# Mutating a nanobody against YdaS

The target is YdaS, a DNA-binding transcriptional regulator of the Cro superfamily from Pseudomonadota. The binder is a 121-residue nanobody.

Target sequence: MRLKEYLDTLPRGERKRLAQKLGVSLSYLCQMASGVAHISPLRSVQIEKATSGVVPRQHTRADWRELWPELSELDSGTPVTQVKEEP

Starting nanobody: QVQLQESGGGVVGPGGSLRLACAFSGRTSSIYAMAWFRQTPGEERDFVAAINWRDGSTSYGDFVEGRFTITRDNAKNTVNLQMNFLKPEDTADYYCAAIAFDRGGDGTTYWGQGTQVTVSS

Backbone model:
């Protein structure tokens, strides 16, 4: 999920607790989610860890393939053919 | 592509237990995380629980208060949500979600159809 989508699933008090886990203000967390604030590579990893991968680091930065080229290999799996889906 | 099917919903009395299961199939090597969300009519989806596919770490919404446990069953290709000490406020549609990365593409969130949990006296 994108960070904004994830925050929209949290009550306000839980958003504040997430901000505390990340070591940022709630205002800064909301700025990162809206795209107003830049998300550093370190912060991208911390967000992924704090959300147990619901917000993967690939969804916090456009340049993630340059920073973590090994994660492109996770994406390299073969599509599975299903009867209802495209053969 | 990842297909998801929830099961295990039903009607239970207060203090009761239910075990939800999410069967996943398709390109399972692309799964990055699995999660449970819930939704009541007229409200947004609420985060319930997640499990990181890479390291097995878990997260829970604060309202869970230790009552629910998310687990991975590799033998059955399921992610389960054990729900104990159920309260009327836990009444909702429960959705399984998979965060997965397709070959050469961006990550996608796949959703199941939902399973209804009703807690009534």
């Amino acid at each position: 999920m994108r960070l904004k989508e994830y925050l929209d699933t949290l009550p306000r008090g839980e958003r504040k607790r997430l901000a505390q886990k990340l070591g940022v203000s709630l205002s800064y967390l909301c700025q990162m989610a809206s795209g107003v604030a830049h998300i550093s590579p370190l912060r991208s990893v911390q967000i992924e860890k704090a959300t147990s991968g619901v917000v993967p680091r690939q969804h916090t930065r456009a340049d993630w393939r340059e920073l973590w080229p090994e994660l492109s290999e996770l994406d390299s799996g073969t599509p599975v053919t299903q009867v209802k889906e495209e053969p | 592509q990842v297909q998801l099917q929830e099961s295990g919903g039903g009607v239970v009395g207060p203090g009761g237990s239910l075990r939800l299961a999410c069967a996943f199939s398709g390109r399972t090597s692309s799964i990055y995380a699995m999660a449970w969300f819930r939704q009541t009519p007229g409200e947004e989806r609420d985060f319930v629980a997640a499990i990181n596919w890479r390291d097995g770490s878990t997260s829970y919404g604060d309202f869970v208060e230790g009552r629910f446990t998310i687990t991975r069953d590799n033998a059955k290709n399921t992610v389960n949500l054990q729900m104990n000490f159920l309260k009327p406020e836990d009444t909702a549609d429960y959705y399984c979600a998979a965060i997965a990365f397709d070959r050469g593409g961006d990550g996608t969130t796949y959703w199941g159809q939902g399973t209804q949990v009703t807690v009534s006296s």

Every structure and binding effect here is computed, not measured, and may be mistaken. Numbering runs sequentially along each chain, without an antibody scheme.

The starting site spans helices and loops of the target. The binder's framework meets target M1, Y6, T9, L10, E14 and R17, while its CDR loops reach target E48, the stretch from S52 to H59, and D75. All mutations are in the binder, and each variant is built on the best design so far.

## Y32T/N52Y

Y32 in CDR1 hydrogen-bonds to target E48 and rests against target P56 and Q58. N52 in CDR2 pairs its backbone with target S52. With Y32T/N52Y, the target is predicted to find the binder a much looser partner. No reliable pose emerges. Losing one ring and crowding in another could each be responsible.

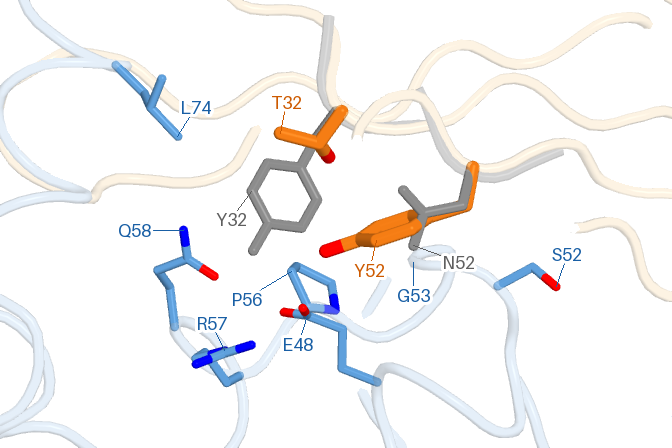
Y32T/N52Y laid onto the earlier pose near target E48, S52 and P56, with old side chains gray, new ones orange and target residues blue. Dashes in these pictures mark polar contacts in a single prediction; the description keeps to bonds found in a majority of the models.

## A33Y/R54T

A33 in CDR1 sits against target G53, and R54 in CDR2 forms a salt bridge with target E48. Relative to the best design so far, A33Y/R54T is predicted to strongly disfavor complex formation. The binder cannot be placed with confidence. Tyrosine may not fit where alanine did, and threonine cannot replace the charge pair.

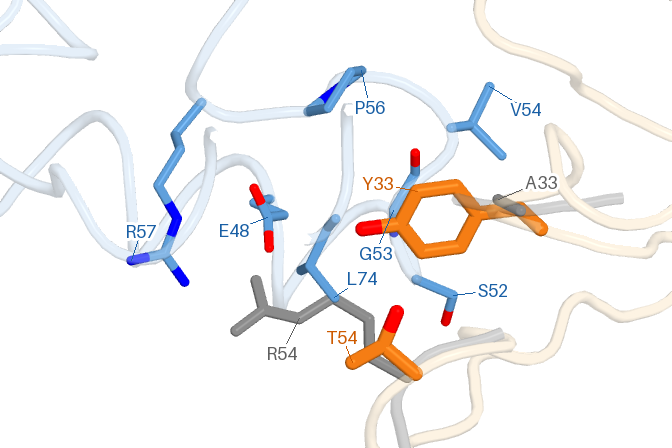
A33Y/R54T near target E48, G53 and R57.

## Y32H/I99F

This variant pairs a change at Y32, the partner of target E48, with one at I99 in CDR3, which lies against target V54 and P56. Interaction is expected to be disfavored. H32 keeps target P56 but hydrogen-bonds to the target G53 backbone instead of E48. F99 trades target P56 for M1, and binder T109 loses that methionine. The larger ring may be displacing its neighbor.

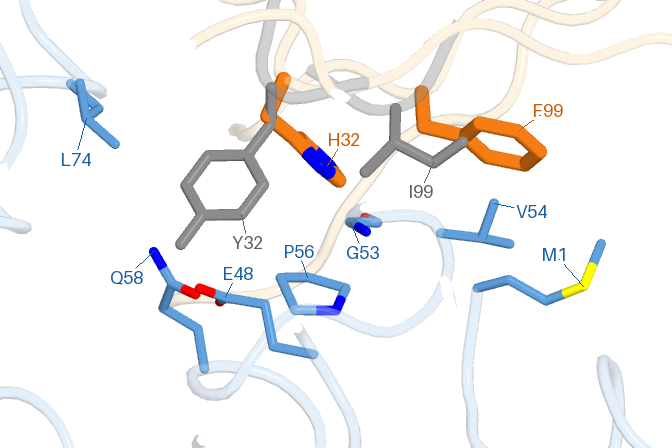
Y32H/I99F near target M1, E48, V54 and P56.

## R27G/R103W

R27 in CDR1 hydrogen-bonds to the backbone of target D75, while R103 in CDR3 only grazes target D75 and G77. In R27G/R103W, the modelled interaction is weakened. G27 makes no lasting contact and W103 stays peripheral. Removing two positive charges near an aspartate plausibly contributes.

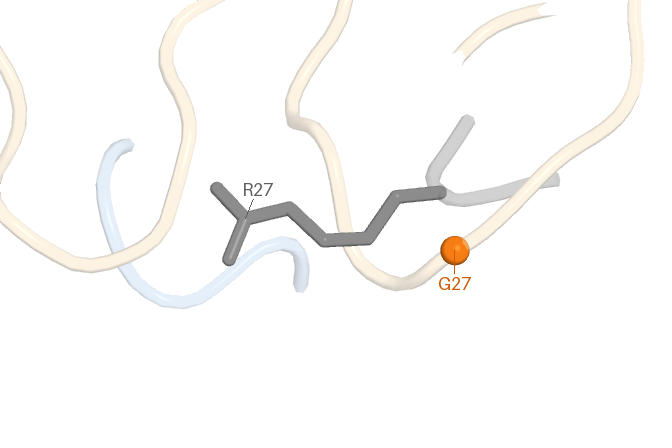
R27G, with the old binder laid onto the new pose and no target residue close enough to draw.

## R54P/S59Y

R54 supplies the salt bridge to target E48, and S59 in CDR2 hydrogen-bonds to target S52. With R54P/S59Y, the target is expected to find a far looser partner. No dependable pose is found. As with R54T, the charge is gone, though proline's rigidity or tyrosine's bulk could also explain the result.

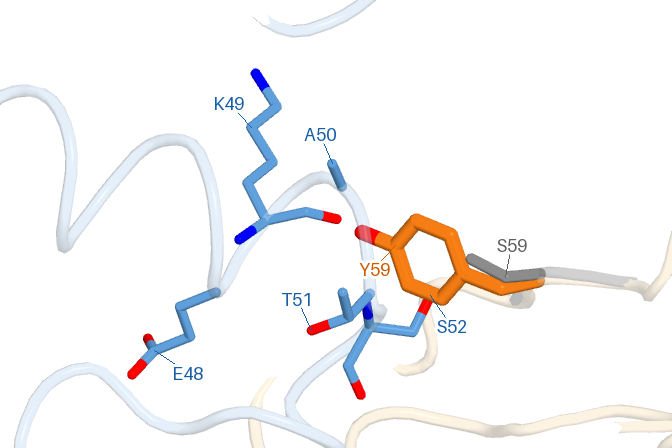
S59Y laid onto the earlier pose near target T51 and S52.

## Y32V/D102Y

Y32 spans target E48, P56 and Q58, whereas D102 in CDR3 just brushes target D75. Y32V/D102Y is computed to disfavor complex formation heavily. V32 retains only target P56, Y102 adds little, and binder F101 slips off P56 while gaining target W64. The three Y32 replacements suggest that this site needs tyrosine's reach and hydroxyl, although none is tested alone.

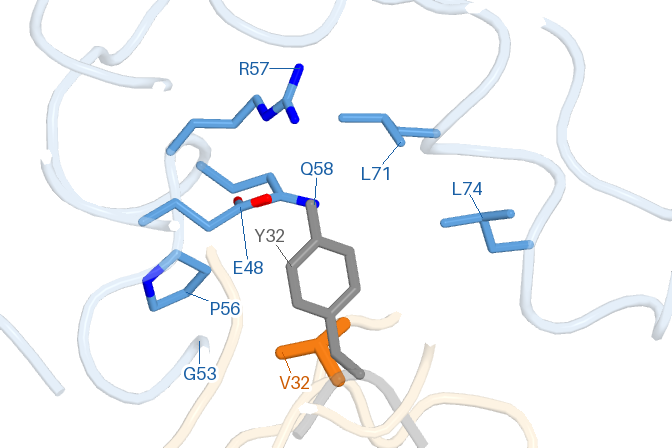
Y32V near target E48, P56 and Q58.

## R27W/N52H

R27 and N52 hydrogen-bond to the backbones of target D75 and S52, respectively. Under R27W/N52H, interaction is predicted to be disfavored. H52 preserves the backbone pairing, but W27 only skims target G77. The lost arginine bond is a likely cost, apparently not repaid by a new contact between binder S30 and target L74.

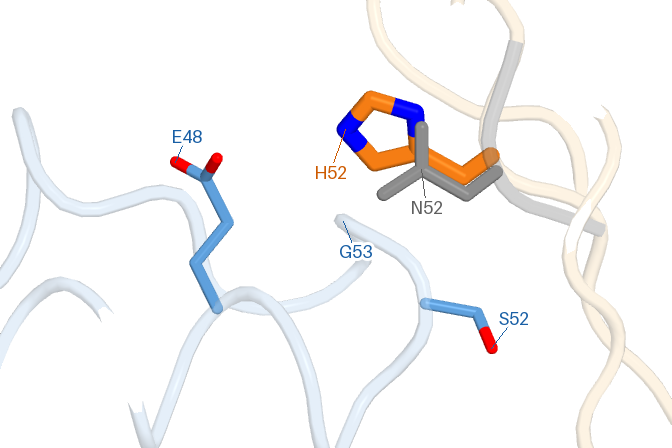
N52H near target E48, S52 and G53.

## S30D/R103S

S30 in CDR1 lightly touches target L74, and R103 lies at the edge of target D75 and G77. In S30D/R103S, the computed interaction is weakened. Both new residues remain marginal, and binder R27 loses its bond to target D75. A more negative binder may suit this acidic stretch poorly.

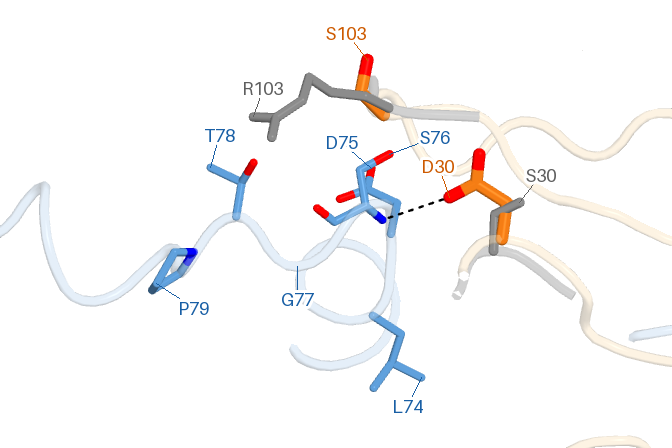
S30D/R103S near target L74, D75 and S76.

## G104Y/T109W

In CDR3, G104 makes glancing contact with target R65 and D75, and T109 rests on target M1. Given G104Y/T109W, the target is predicted to find a much looser partner. The pose becomes uncertain, perhaps because the loop cannot accommodate large rings at these positions.

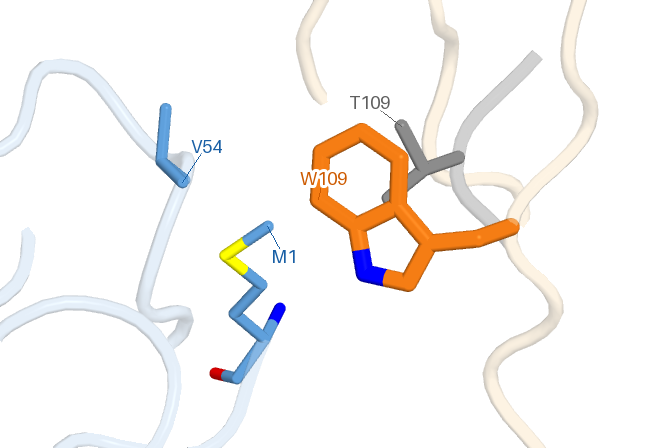
T109W near target M1 and V54.

## T58M/T109N

T58 in CDR2 scarcely meets target S52, and T109 contacts target M1. T58M/T109N is expected to leave complex formation essentially unaffected. M58 stays at the margin, while N109 keeps the packing and adds a hydrogen bond to the target M1 backbone. A modest polar residue seems tolerated here, but the extra bond brings no evident gain, and the pair is not kept.

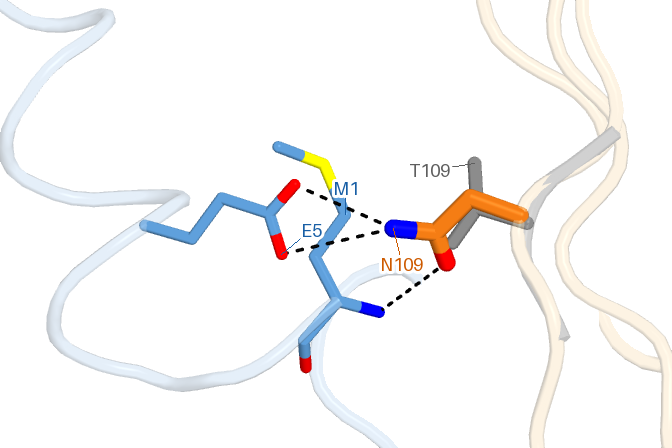
T109N near target M1 and E5.

## S57T/S59N

S57 in CDR2 grazes target S52, to which S59 hydrogen-bonds. Under S57T/S59N, the predicted interaction is about the same. T57 remains peripheral, and N59 bonds to target Y6 instead. One polar contact probably substitutes for another. The starting nanobody remains the best design so far.

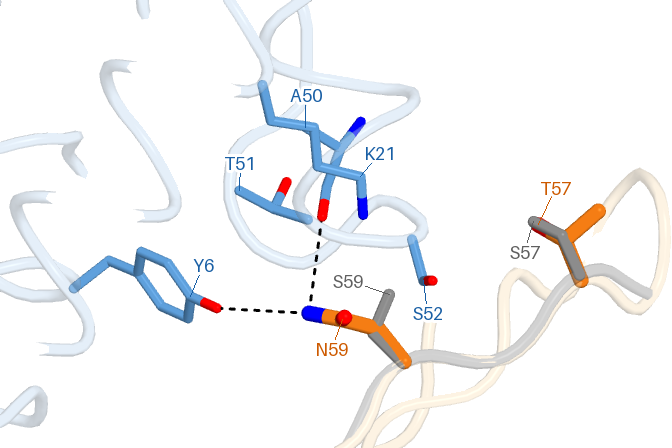
S57T/S59N near target Y6 and S52.

## N52S/D102N

N52 packs and pairs backbones with target S52, and D102 sits loosely beside target D75. In N52S/D102N, the modelled interaction is strengthened, and both mutations are carried forward. Binder S52 still lies against target S52, though without the backbone bond in this model, and N102 remains marginal. The contacts do not explain the gain. A smaller residue at 52 may fit more easily, or neutralizing 102 may ease repulsion from target D75.

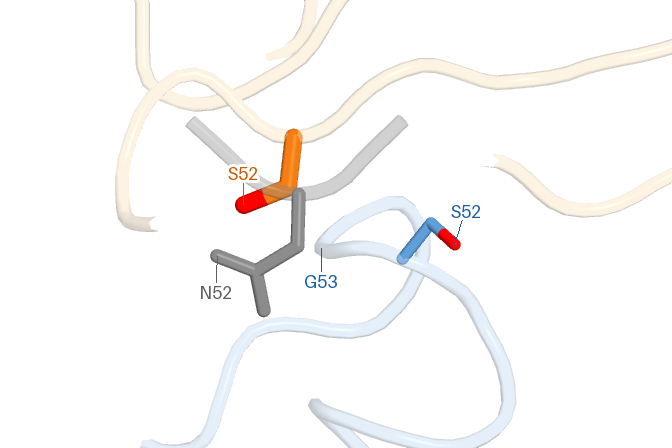
N52S near target S52 and G53.

## T28N/W53L

Neither T28 in CDR1 nor W53 in CDR2 holds a steady contact with the target. With T28N/W53L, the target is predicted to find a tighter partner, and this becomes the best design so far.

The pose shifts. The backbones of binder N28 and S29 hydrogen-bond to that of target V80, and L53 packs against target T78 and bonds to it through its own backbone. Binder F24 meets target V80, and S30 bonds to the target L74 backbone. Binder R27 and Y32 give up target D75 and E48, respectively. Strand-like pairing with the target's C-terminal segment seems to outweigh those losses, with the smaller leucine possibly making room.

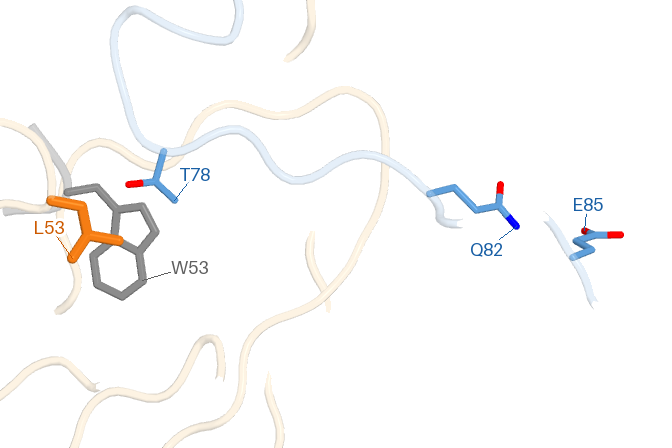
W53L near target T78, Q82 and E85.

## G26R/S30R

G26 in CDR1 lies at the fringe of target V80, T81 and Q82. S30 now hydrogen-bonds to the backbones of target L74 and G77. Relative to the best design so far, G26R/S30R is computed to disfavor complex formation. R26 finds no stable partner, and R30 touches target L74 without serine's bonds. Binder S29 and I31 lose their backbone pairing with target V80 and T78, suggesting that long side chains disturb this close fit.

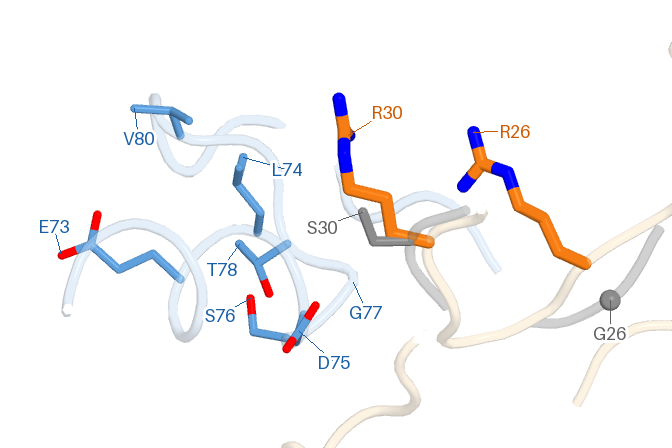
G26R/S30R near target L74, G77, T78 and V80.

## N28T/I99F

N28 pairs with the target V80 backbone, and I99 covers target V54 and P56. Under N28T/I99F, interaction is expected to be strongly disfavored. The pose moves, T28 disengages, and binder F24, S29 and S30 lose their holds on target V80 and L74. F99 again swaps target P56 for M1. Asparagine may support the loop shape needed for pairing, but phenylalanine could share the blame.

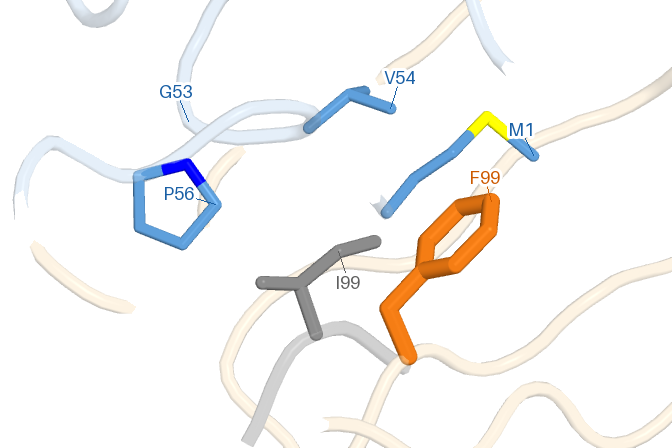
I99F near target M1, V54 and P56.

## S30P/G104R

S30 bonds to the target L74 and G77 backbones, and the backbone of G104 bonds to target R65. In S30P/G104R, the predicted interaction is greatly weakened. R104 keeps its bond, but the pose shifts, P30 makes only faint contact, and binder S29 and I31 come unpaired. Proline has neither a hydroxyl nor a backbone NH, which probably matters here. Placing an arginine beside target R65 may add to the cost.

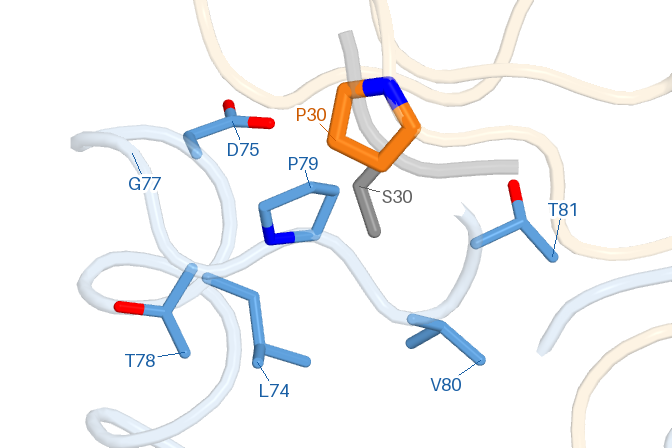
S30P near target L74, G77, T78 and V80.

## What YdaS wants from a binder

The best design overall carries T28N/N52S/W53L/D102N. It is predicted to bind far better than the start, with a confidently modelled interface.

Its sequence: QVQLQESGGGVVGPGGSLRLACAFSGRNSSIYAMAWFRQTPGEERDFVAAISLRDGSTSYGDFVEGRFTITRDNAKNTVNLQMNFLKPEDTADYYCAAIAFNRGGDGTTYWGQGTQVTVSS

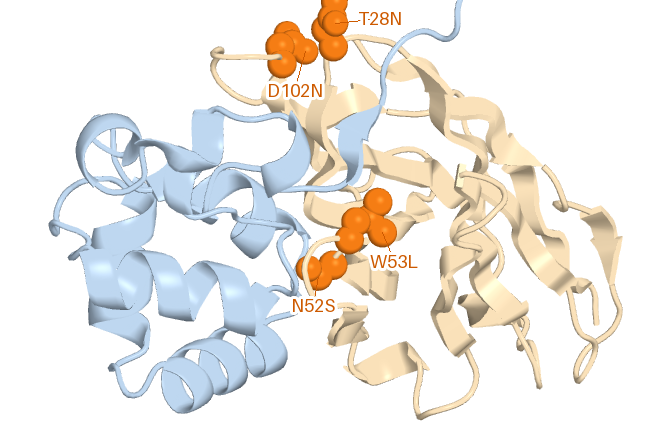
The whole final complex, with the target pale blue, the binder pale orange and side chains that differ from the start as orange spheres.

The predictions favor a CDR1 whose backbone, at binder positions 28, 29 and 31, pairs with target T78 and V80. That arrangement goes with asparagine at 28, a small hydroxyl side chain at 30 and leucine at 53. At the center, they favor binder Y32 against target P56 and Q58, compact A33 and S52 against target G53 and S52, and I99 and F101 over the patch around target P56.

Binder R54 and D106 form salt bridges with target E48 and R65, and neutral N102 may suit the neighborhood of target D75. In the framework, which is never mutated, F37 and F47 cover the target's N-terminal region and D62 pairs with target R17. Binder positions 59 and 109 accept serine or threonine, respectively, as well as asparagine.

The predictions argue against replacing binder Y32, R54 or G104, putting rings at 33, 52, 59, 99 or 109, or placing a charge or proline at 30. Because mutations are always tested in pairs, each of these single-position preferences remains an inference.